An exposed strand edge poses a mixed chemical problem: its backbone offers hydrogen bonds, while the surface around it alternates between greasy and polar groups. Here such an edge, flanked by loops, belongs to the tissue inhibitor of metalloproteinase from Chitinophaga caeni. All structures and binding outcomes below are computed by a predictive model, not measured.

Target sequence: MNRQIGLMFGILLLFAHSSTWACSCVGEMSVKKALKKNDIVFIGKVISMEKITITQNLSGTETNINHYFYRFTFTIEKRYKGKVKTSAIEITTGVGSGDCGYKFEIGKSYVVYANKRKRYFNEGPKVKTFLYTDVCERTTVKVAEEKNEIEKYRKFLFVK

Starting minibinder, 63 residues: GTFEIDLPDGSHPVRALIKEIKKARKESKGWSDEETKKALEQAIERVQKKYGINFTYEVRPVN

Folding the sequences together gives this model.
């Protein structure tokens, strides 16, 4: 009896510690809109992951800010949009908390919708162009379903 | 001393954060590392409160 009461109090305390912020996305995105919006669309398998630190030196303050991202390397299984001349492609995403990072798993295949970026964050320095996705894009682990939707839409486009 | 600020969550108002950090460093000139660390933490926390965003941070002195 007392252990059940203590457990209920413990559960209430856990609810009191709930985070007040999370990733927020704007609306649903159809395959049509996603294919139009994104620069690169492909099916690929994750073969490696690298954590990237982007250091911002605040001039005159003796202070640096370190920002973190993940860079995933994929082997390409199928291409839908964009020029990719190599057998592998690198996709950058956030670390998964408030930055809407996509949680890729090594060894799994995904349909990836990615855009070219020249900055890791607003107000950041311009860098070499990289490919970026997040949970607000149409990127998904549901490869069979998404492949079917893309191919259905593309077949529709070619009917006159 | 020199400080490193780690922002592992990646989602924060960067412009406001830079402004408050720069202000805190100017105001803490000549303070101990312990005092400066606290000033930087307070600056970051003011940004968190202003925007209602509870991002993770760590402030570390560098030897």
């Amino acid at each position: 009896m007392n252990r059940q009461i203590g457990l209920m109090f413990g559960i209430l305390l856990l609810f009191a510690h709930s985070s007040t912020w999370a990733c927020s996305c704007v609306g649903e995105m159809s395959v049509k809109k996603a294919l139009k919006k994104n620069d690169i669309v492909f099916i690929g398998k994750v073969i490696s992951m690298e954590k990237i630190t982007i250091t911002q030196n605040l001039s005159g303050t003796e202070t640096n800010i370190n920002h973190y991202f993940y860079r995933f390397t994929f082997t390409i299984e199928k291409r839908y949009k964009g020029k990719v001349k190599t057998s592998a492609i690198e996709i950058t995403t956030g670390v998964g908390s408030g930055d809407c990072g996509y949680k890729f798993e090594i060894g799994k295949s995904y349909v990836v919708y990615a855009n070219k970026r020249k900055r890791y964050f607003n107000e950041g320095p311009k860098v070499k162009t990289f490919l970026y996705t997040d949970v607000c894009e149409r990127t998904t682990v549901k490869v069979a379903e998404e492949k079917n939707e893309i191919e259905k839409y593309r077949k529709f486009l070619f009917v006159k | 001393g020199t400080f490193e600020i780690d922002l592992p969550d990646g989602s924060h108002p960067v412009r406001a954060l830079i402004k408050e950090i720069k202000k805190a460093r100017k105001e803490s000139k000549g303070w101990s590392d312990e005092e400066t660390k606290k000033a930087l933490e307070q600056a970051i926390e003011r940004v968190q409160k202003k925007y209602g965003i509870n991002f993770t941070y760590e402030v570390r002195p560098v030897n």

Binder residues 3 to 7 form a strand that pairs with the target's backbone at Glu62, Asn64 and Asn66. A loop follows, then a helix resting against target Leu58, Thr61 and Ile65. Each round mutates the current lead, the best binder design so far, and mutations carry forward only when the prediction improves.

Round 1. What follows from changing phenylalanine 55 to alanine, at a loop position that grazes target Trp21?

Prediction: The variant is a poorer predicted binder. Ala55 has no lasting target contact. So little is lost at the interface that the ring may matter more to the binder's own fold.

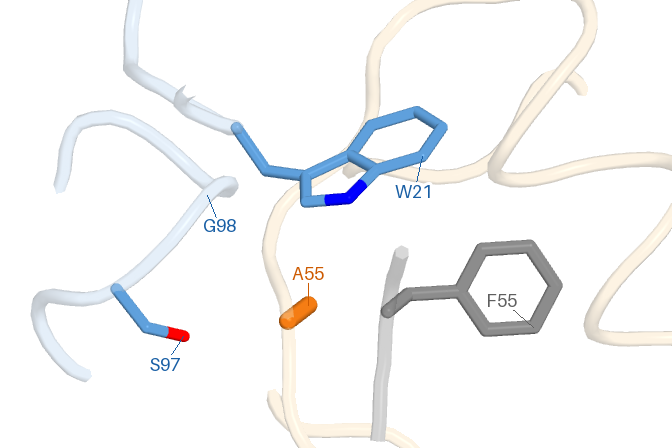
Phenylalanine 55 to alanine near target Trp21, Ser97 and Gly98, with the old side chain gray, the new one orange and target residues blue. These views use one predicted model apiece and draw its polar contacts as dashes; some don't hold up in repeat predictions, and the text doesn't count them.

Round 2. How do glutamate 4 to histidine, aspartate 9 to arginine and glycine 10 to arginine fare together? Strand residue Glu4 hydrogen-bonds to target Asn64 and Asn66, and both loop residues brush target Asp99.

Prediction: They give a far poorer predicted binder. The model cannot place it reliably, so contacts offer no explanation.

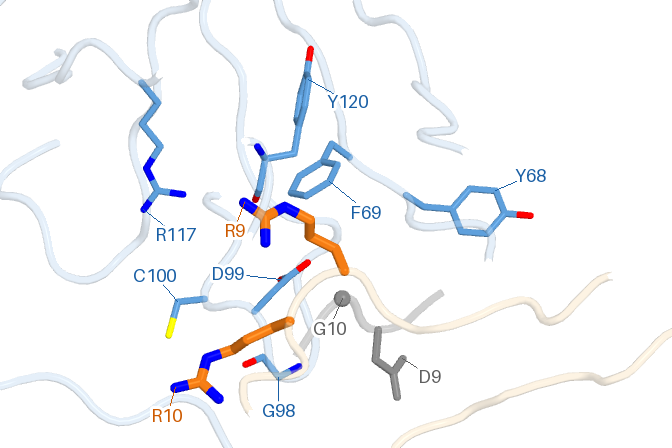
Aspartate 9 to arginine and glycine 10 to arginine, overlaid on the earlier pose near target Gly98 and Asp99.

Round 3. What about phenylalanine 3 to valine, aspartate 9 to valine and asparagine 54 to tryptophan? Phe3 pairs with the target's backbone, Asp9 skims target Gly98 and Asp99, and loop residue Asn54 leans on target Trp21.

Prediction: This is a much poorer predicted binder. Val3 keeps the pairing and Trp54 adds a backbone bond to target Gly98, while binder Ile21 leaves target Thr63. These contacts do not explain so large a drop.

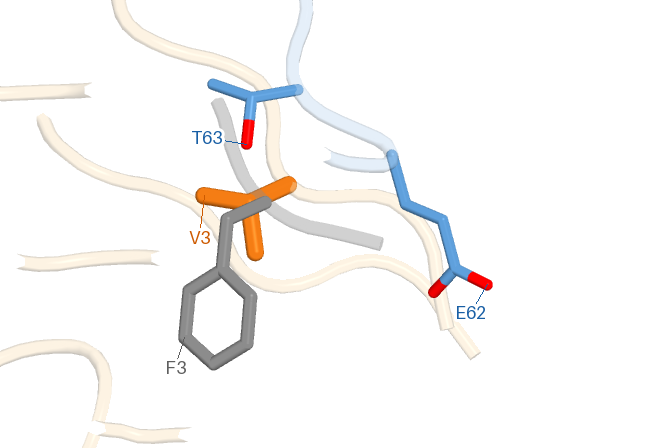
Phenylalanine 3 to valine beside target Glu62 and Thr63.

Round 4. What comes of threonine 2 to lysine, isoleucine 18 to valine and asparagine 54 to methionine? Thr2 grazes target Glu62, helix residue Ile18 meets target Leu58, and Asn54 rests on target Trp21.

Prediction: A better predicted binder results and becomes the current lead. Lys2 lies against target Glu62, Val18 still meets Leu58, and Met54 disengages. Binder Arg25 loses its salt bridge to Glu62. Lysine may suit that acidic neighbour, but no mutation is isolated.

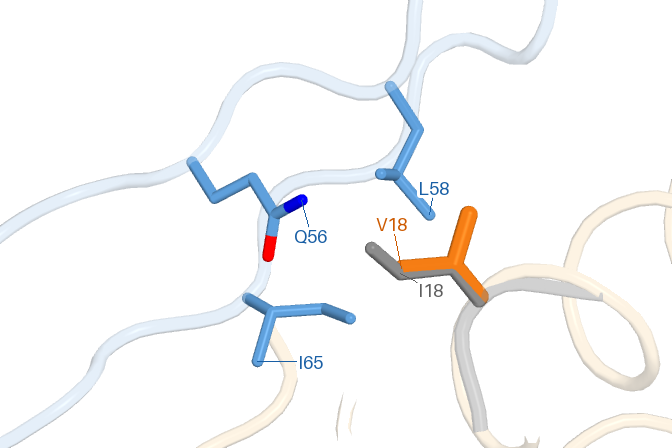
Isoleucine 18 to valine near target Gln56, Leu58 and Ile65, with the old binder overlaid on the new pose.

Round 5. How does phenylalanine 55 to alanine fare now that Phe55 has no stable target contact?

Prediction: Again it makes a poorer predicted binder. Ala55 only brushes target Trp21, which fits a role for the ring within the binder.

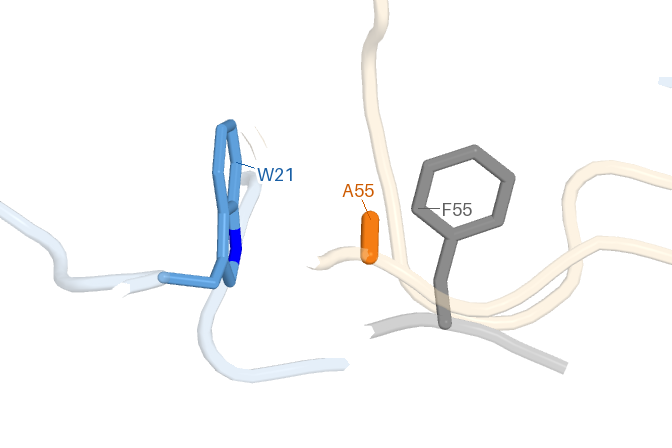
Phenylalanine 55 to alanine beside target Trp21.

Round 6. What happens with glycine 1 to histidine, histidine 12 to threonine and valine 14 to methionine? Gly1 and His12 graze target Glu62 and Gly98 respectively, and loop residue Val14 sits against target His67 and Phe121.

Prediction: The combination is a poorer predicted binder. The pose moves, and Met14 additionally reaches target Ile65 and Glu123. Extra contacts may not make up for a displaced binder.

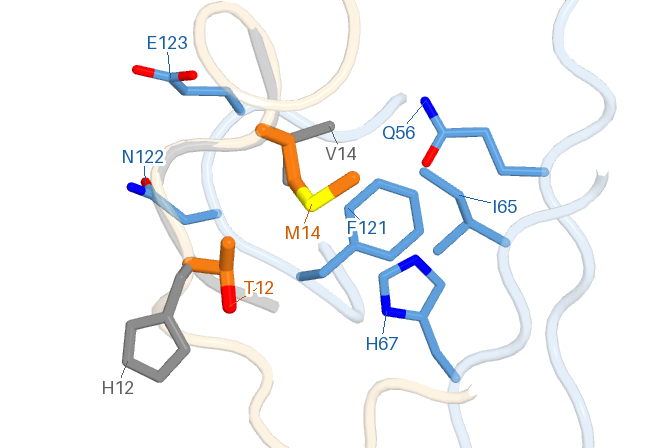
Valine 14 to methionine and histidine 12 to threonine, overlaid in the new pose near target His67, Phe121 and Asn122.

Round 7. What do phenylalanine 3 to serine, arginine 15 to threonine and tyrosine 51 to leucine do? Phe3 pairs with the target strand, Arg15 in the first helix forms a salt bridge with target Glu123, and Tyr51 in the second skims target Trp21.

Prediction: They yield a far poorer predicted binder, with no dependable pose. Losing the charge pair or either ring could contribute.

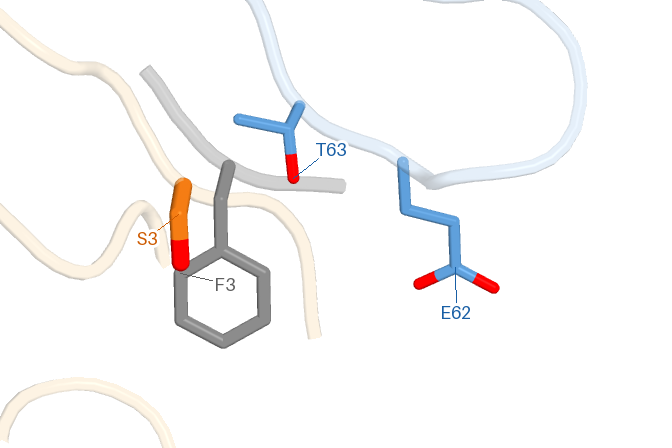
Phenylalanine 3 to serine near target Glu62 and Thr63.

Round 8. What about proline 8 to leucine, just past the strand, where proline lightly touches target Tyr68 and Val95?

Prediction: This is a better predicted binder and the new current lead. Leu8 settles against target Tyr68, and binder Asp9 gains a hydrogen bond to the backbone of target Ser97. Leucine probably covers the ring better, and removing proline may let the loop adjust.

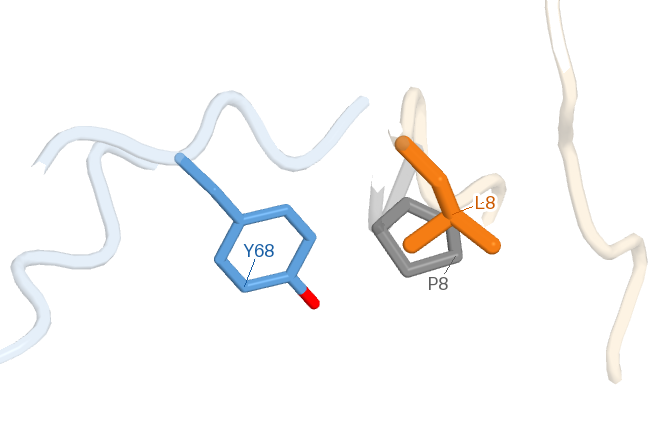
Proline 8 to leucine beside target Tyr68.

Round 9. How does the loop respond to glycine 10 to serine, where glycine skims target Trp21, Gly98 and Asp99?

Prediction: The design becomes a far poorer predicted binder. Ser10 meets target Phe69 and bonds to Asp99, but binder Asp9 loses its bond to target Ser97. Glycine may permit a turn that positions its neighbour.

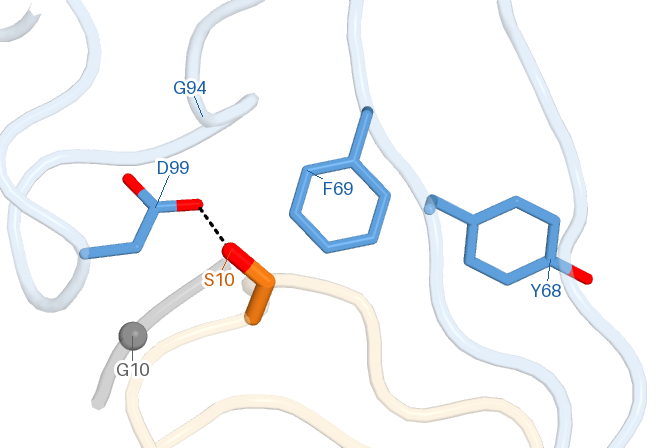
Glycine 10 to serine, overlaid in the new pose near target Phe69 and Asp99.

Round 10. What follows from valine 14 to asparagine, given that valine lies against target His67 and Phe121?

Prediction: A better predicted binder emerges and takes over as the current lead. Asn14 has no persistent target contact, but binder Asp9 adds bonds to target Ser97 and Gly98, and binder His12 reaches target Phe69. The benefit seems indirect, perhaps through the loop's shape.

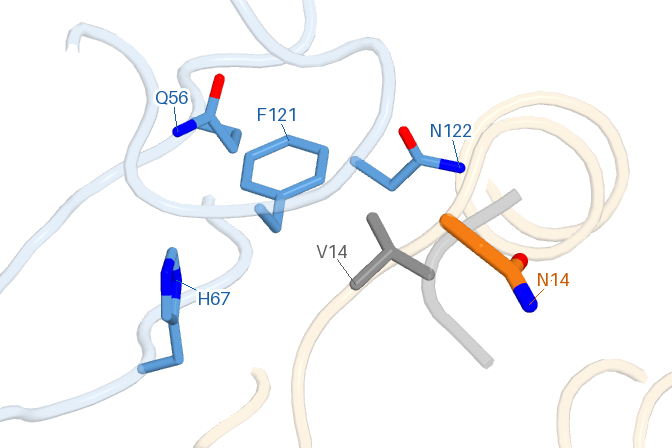
Valine 14 to asparagine near target Gln56, His67 and Phe121.

Round 11. What does leucine 7 to serine do? This strand residue covers target Ile65 and shares a backbone bond with target Asn66.

Prediction: It makes a much poorer predicted binder. The backbone bond survives, but the Ile65 contact goes, the pose moves and the loop loses contacts. Strand pairing apparently needs hydrophobic support here.

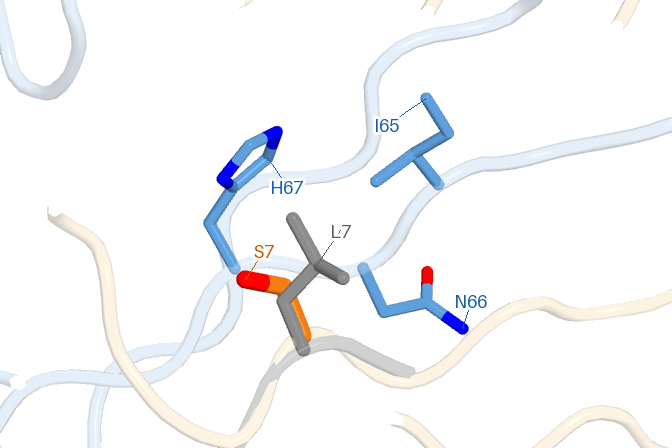
Leucine 7 to serine, overlaid in the new pose near target Ile65 and Asn66.

Round 12. How do glutamate 4 to glutamine, aspartate 9 to tyrosine and glycine 10 to asparagine fare? Glu4 bonds to target Asn64 and Asn66, Asp9 bonds to target Ser97 and Gly98, and Gly10 grazes that same target loop.

Prediction: The result is a far poorer predicted binder. In a shifted pose, Gln4 bonds only to Asn66, Tyr9 rests on Gly98 without hydrogen bonds, and Asn10 meets target Phe69. Loop disruption is plausible, though the effects cannot be separated.

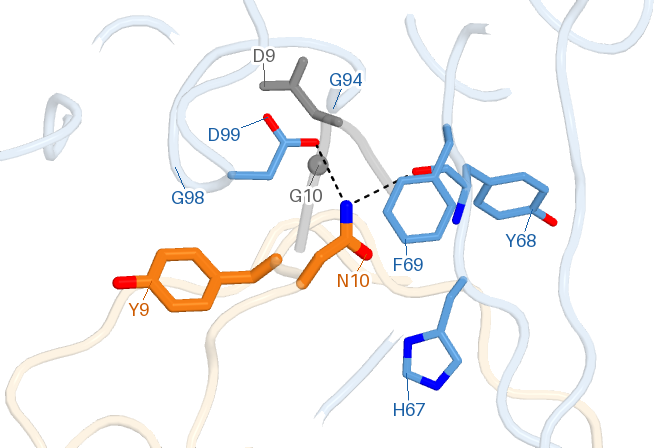
Glycine 10 to asparagine and aspartate 9 to tyrosine, overlaid in the new pose near target Phe69 and Gly98.

Round 13. What about leucine 7 to phenylalanine, where leucine covers target Ile65?

Prediction: This is a poorer predicted binder. Phe7 keeps that contact and the backbone pairing, but binder Ile5 leaves Ile65 and binder Asp9 releases target Ser97. The ring may supply the greasiness serine lacks while crowding its neighbours.

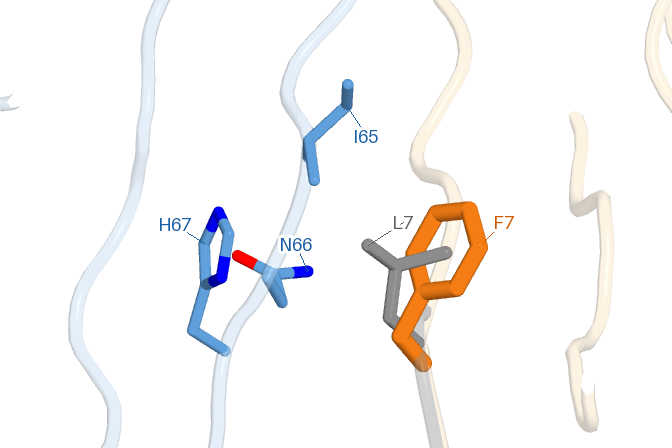
Leucine 7 to phenylalanine beside target Ile65, Asn66 and His67.

Round 14. What comes of glutamate 4 to serine, where glutamate bonds to target Asn64 and Asn66?

Prediction: The variant is a comparable predicted binder, so the current lead stays. Ser4 keeps only the bond to Asn66, suggesting that reaching Asn64 with this side chain adds little.

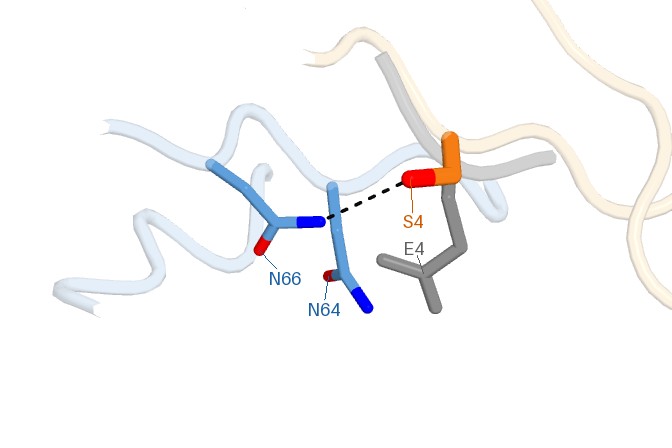
Glutamate 4 to serine beside target Asn64 and Asn66.

Round 15. What happens with aspartate 9 to glutamate, where aspartate hydrogen-bonds to target Ser97 and Gly98?

Prediction: A far poorer predicted binder results. Glu9 loses those bonds, the pose moves, and binder His12 leaves target Phe69 and Asp99. The charge is unchanged, so the extra length is the likely problem.

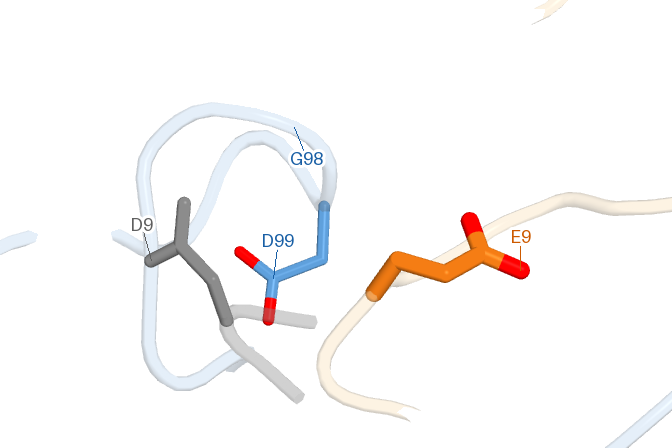
Aspartate 9 to glutamate, overlaid in the new pose near target Gly98 and Asp99.

Round 16. How does lysine 22 to isoleucine fare in the helix, where lysine lies across target Leu58 and Thr61?

Prediction: It gives a poorer predicted binder. Ile22 retains only Thr61, and binder Asp9 loses its bonds to target Ser97. The shorter, branched side chain probably cannot span both partners.

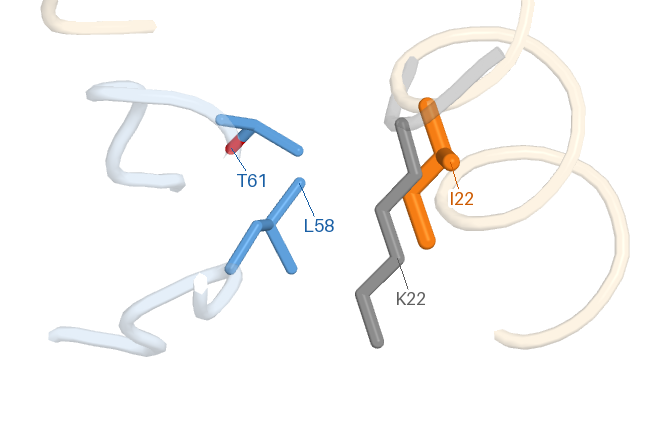
Lysine 22 to isoleucine beside target Leu58 and Thr61.

Round 17. What does leucine 8 to tyrosine do, where leucine rests on target Tyr68?

Prediction: The design is a poorer predicted binder. Tyr8 also reaches target Val95, but binder Asp9 loses its bonds to target Ser97 and Gly98. The added bulk seems to unseat the loop.

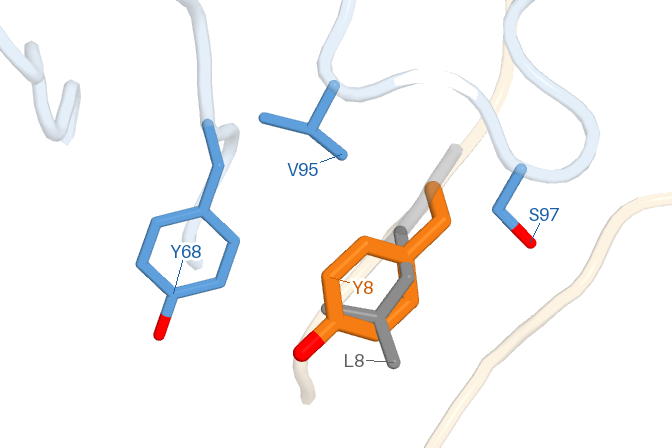
Leucine 8 to tyrosine near target Tyr68, Val95 and Ser97.

Round 18. What follows from histidine 12 to isoleucine? This loop histidine nestles against target His67, Phe69 and Asp99, hydrogen-bonding to the last.

Prediction: This is a much poorer predicted binder. Ile12 holds no stable target contact, the pose moves, and binder Pro13 leaves target His67 and Phe121. A flat ring able to hydrogen-bond probably suits this aromatic and acidic patch better than a branched hydrocarbon.

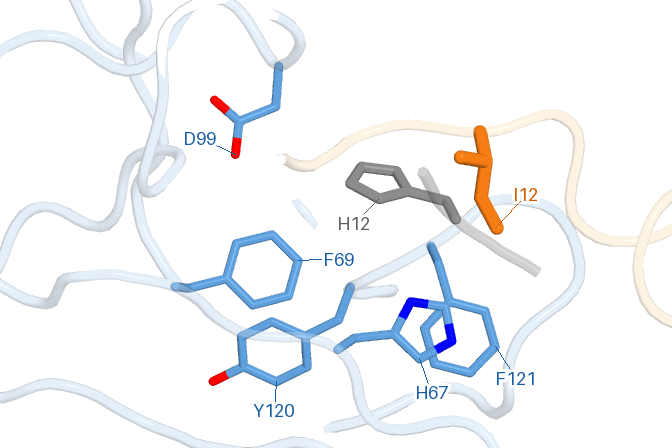
Histidine 12 to isoleucine near target His67, Phe69 and Asp99.

The best design overall comes from round 10 and is a far better predicted binder than the start, with a confidently modelled interface. It carries threonine 2 to lysine, proline 8 to leucine, valine 14 to asparagine, isoleucine 18 to valine and asparagine 54 to methionine.

Final sequence: GKFEIDLLDGSHPNRALVKEIKKARKESKGWSDEETKKALEQAIERVQKKYGIMFTYEVRPVN

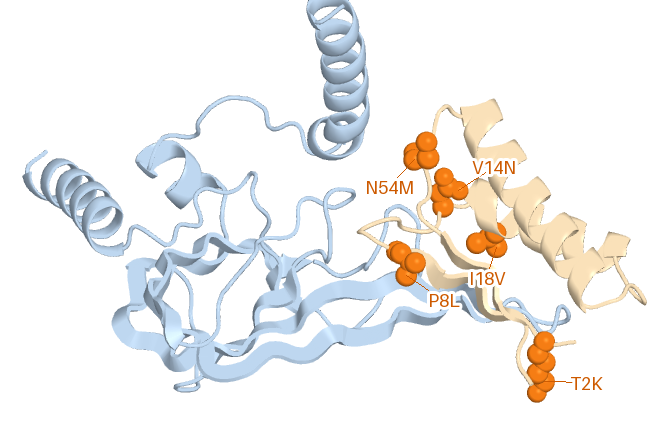
The final complex, with the target pale blue, the binder pale orange and side chains that differ from the start as orange spheres.

The predictions favor a binder whose residues 3 to 7 pair with the target strand, supported by medium-sized hydrophobic side chains: Ile5 and Leu7 on target Ile65, and Leu8 on target Tyr68. Position 4 tolerates a smaller polar residue. In the binder's loop, they favor short, polar Asp9 for target Ser97 and Gly98, glycine at 10, His12 for target His67, Phe69 and Asp99, and asparagine over valine at 14.

The helix completes the modelled interface, with long Lys22 spanning target Leu58 and Thr61, and binder Val18, Ile21 and Arg25 alongside. Binder Arg15 pairs with target Glu123, though it is never mutated alone.

The predictions argue against aromatic bulk at binder positions 7 and 8, serine at 7, a longer acid at 9, a side chain at 10, isoleucine at 12 or 22, and trimming Phe55 to alanine. They also warn against gaining one local contact at the expense of the loop's hydrogen bonds.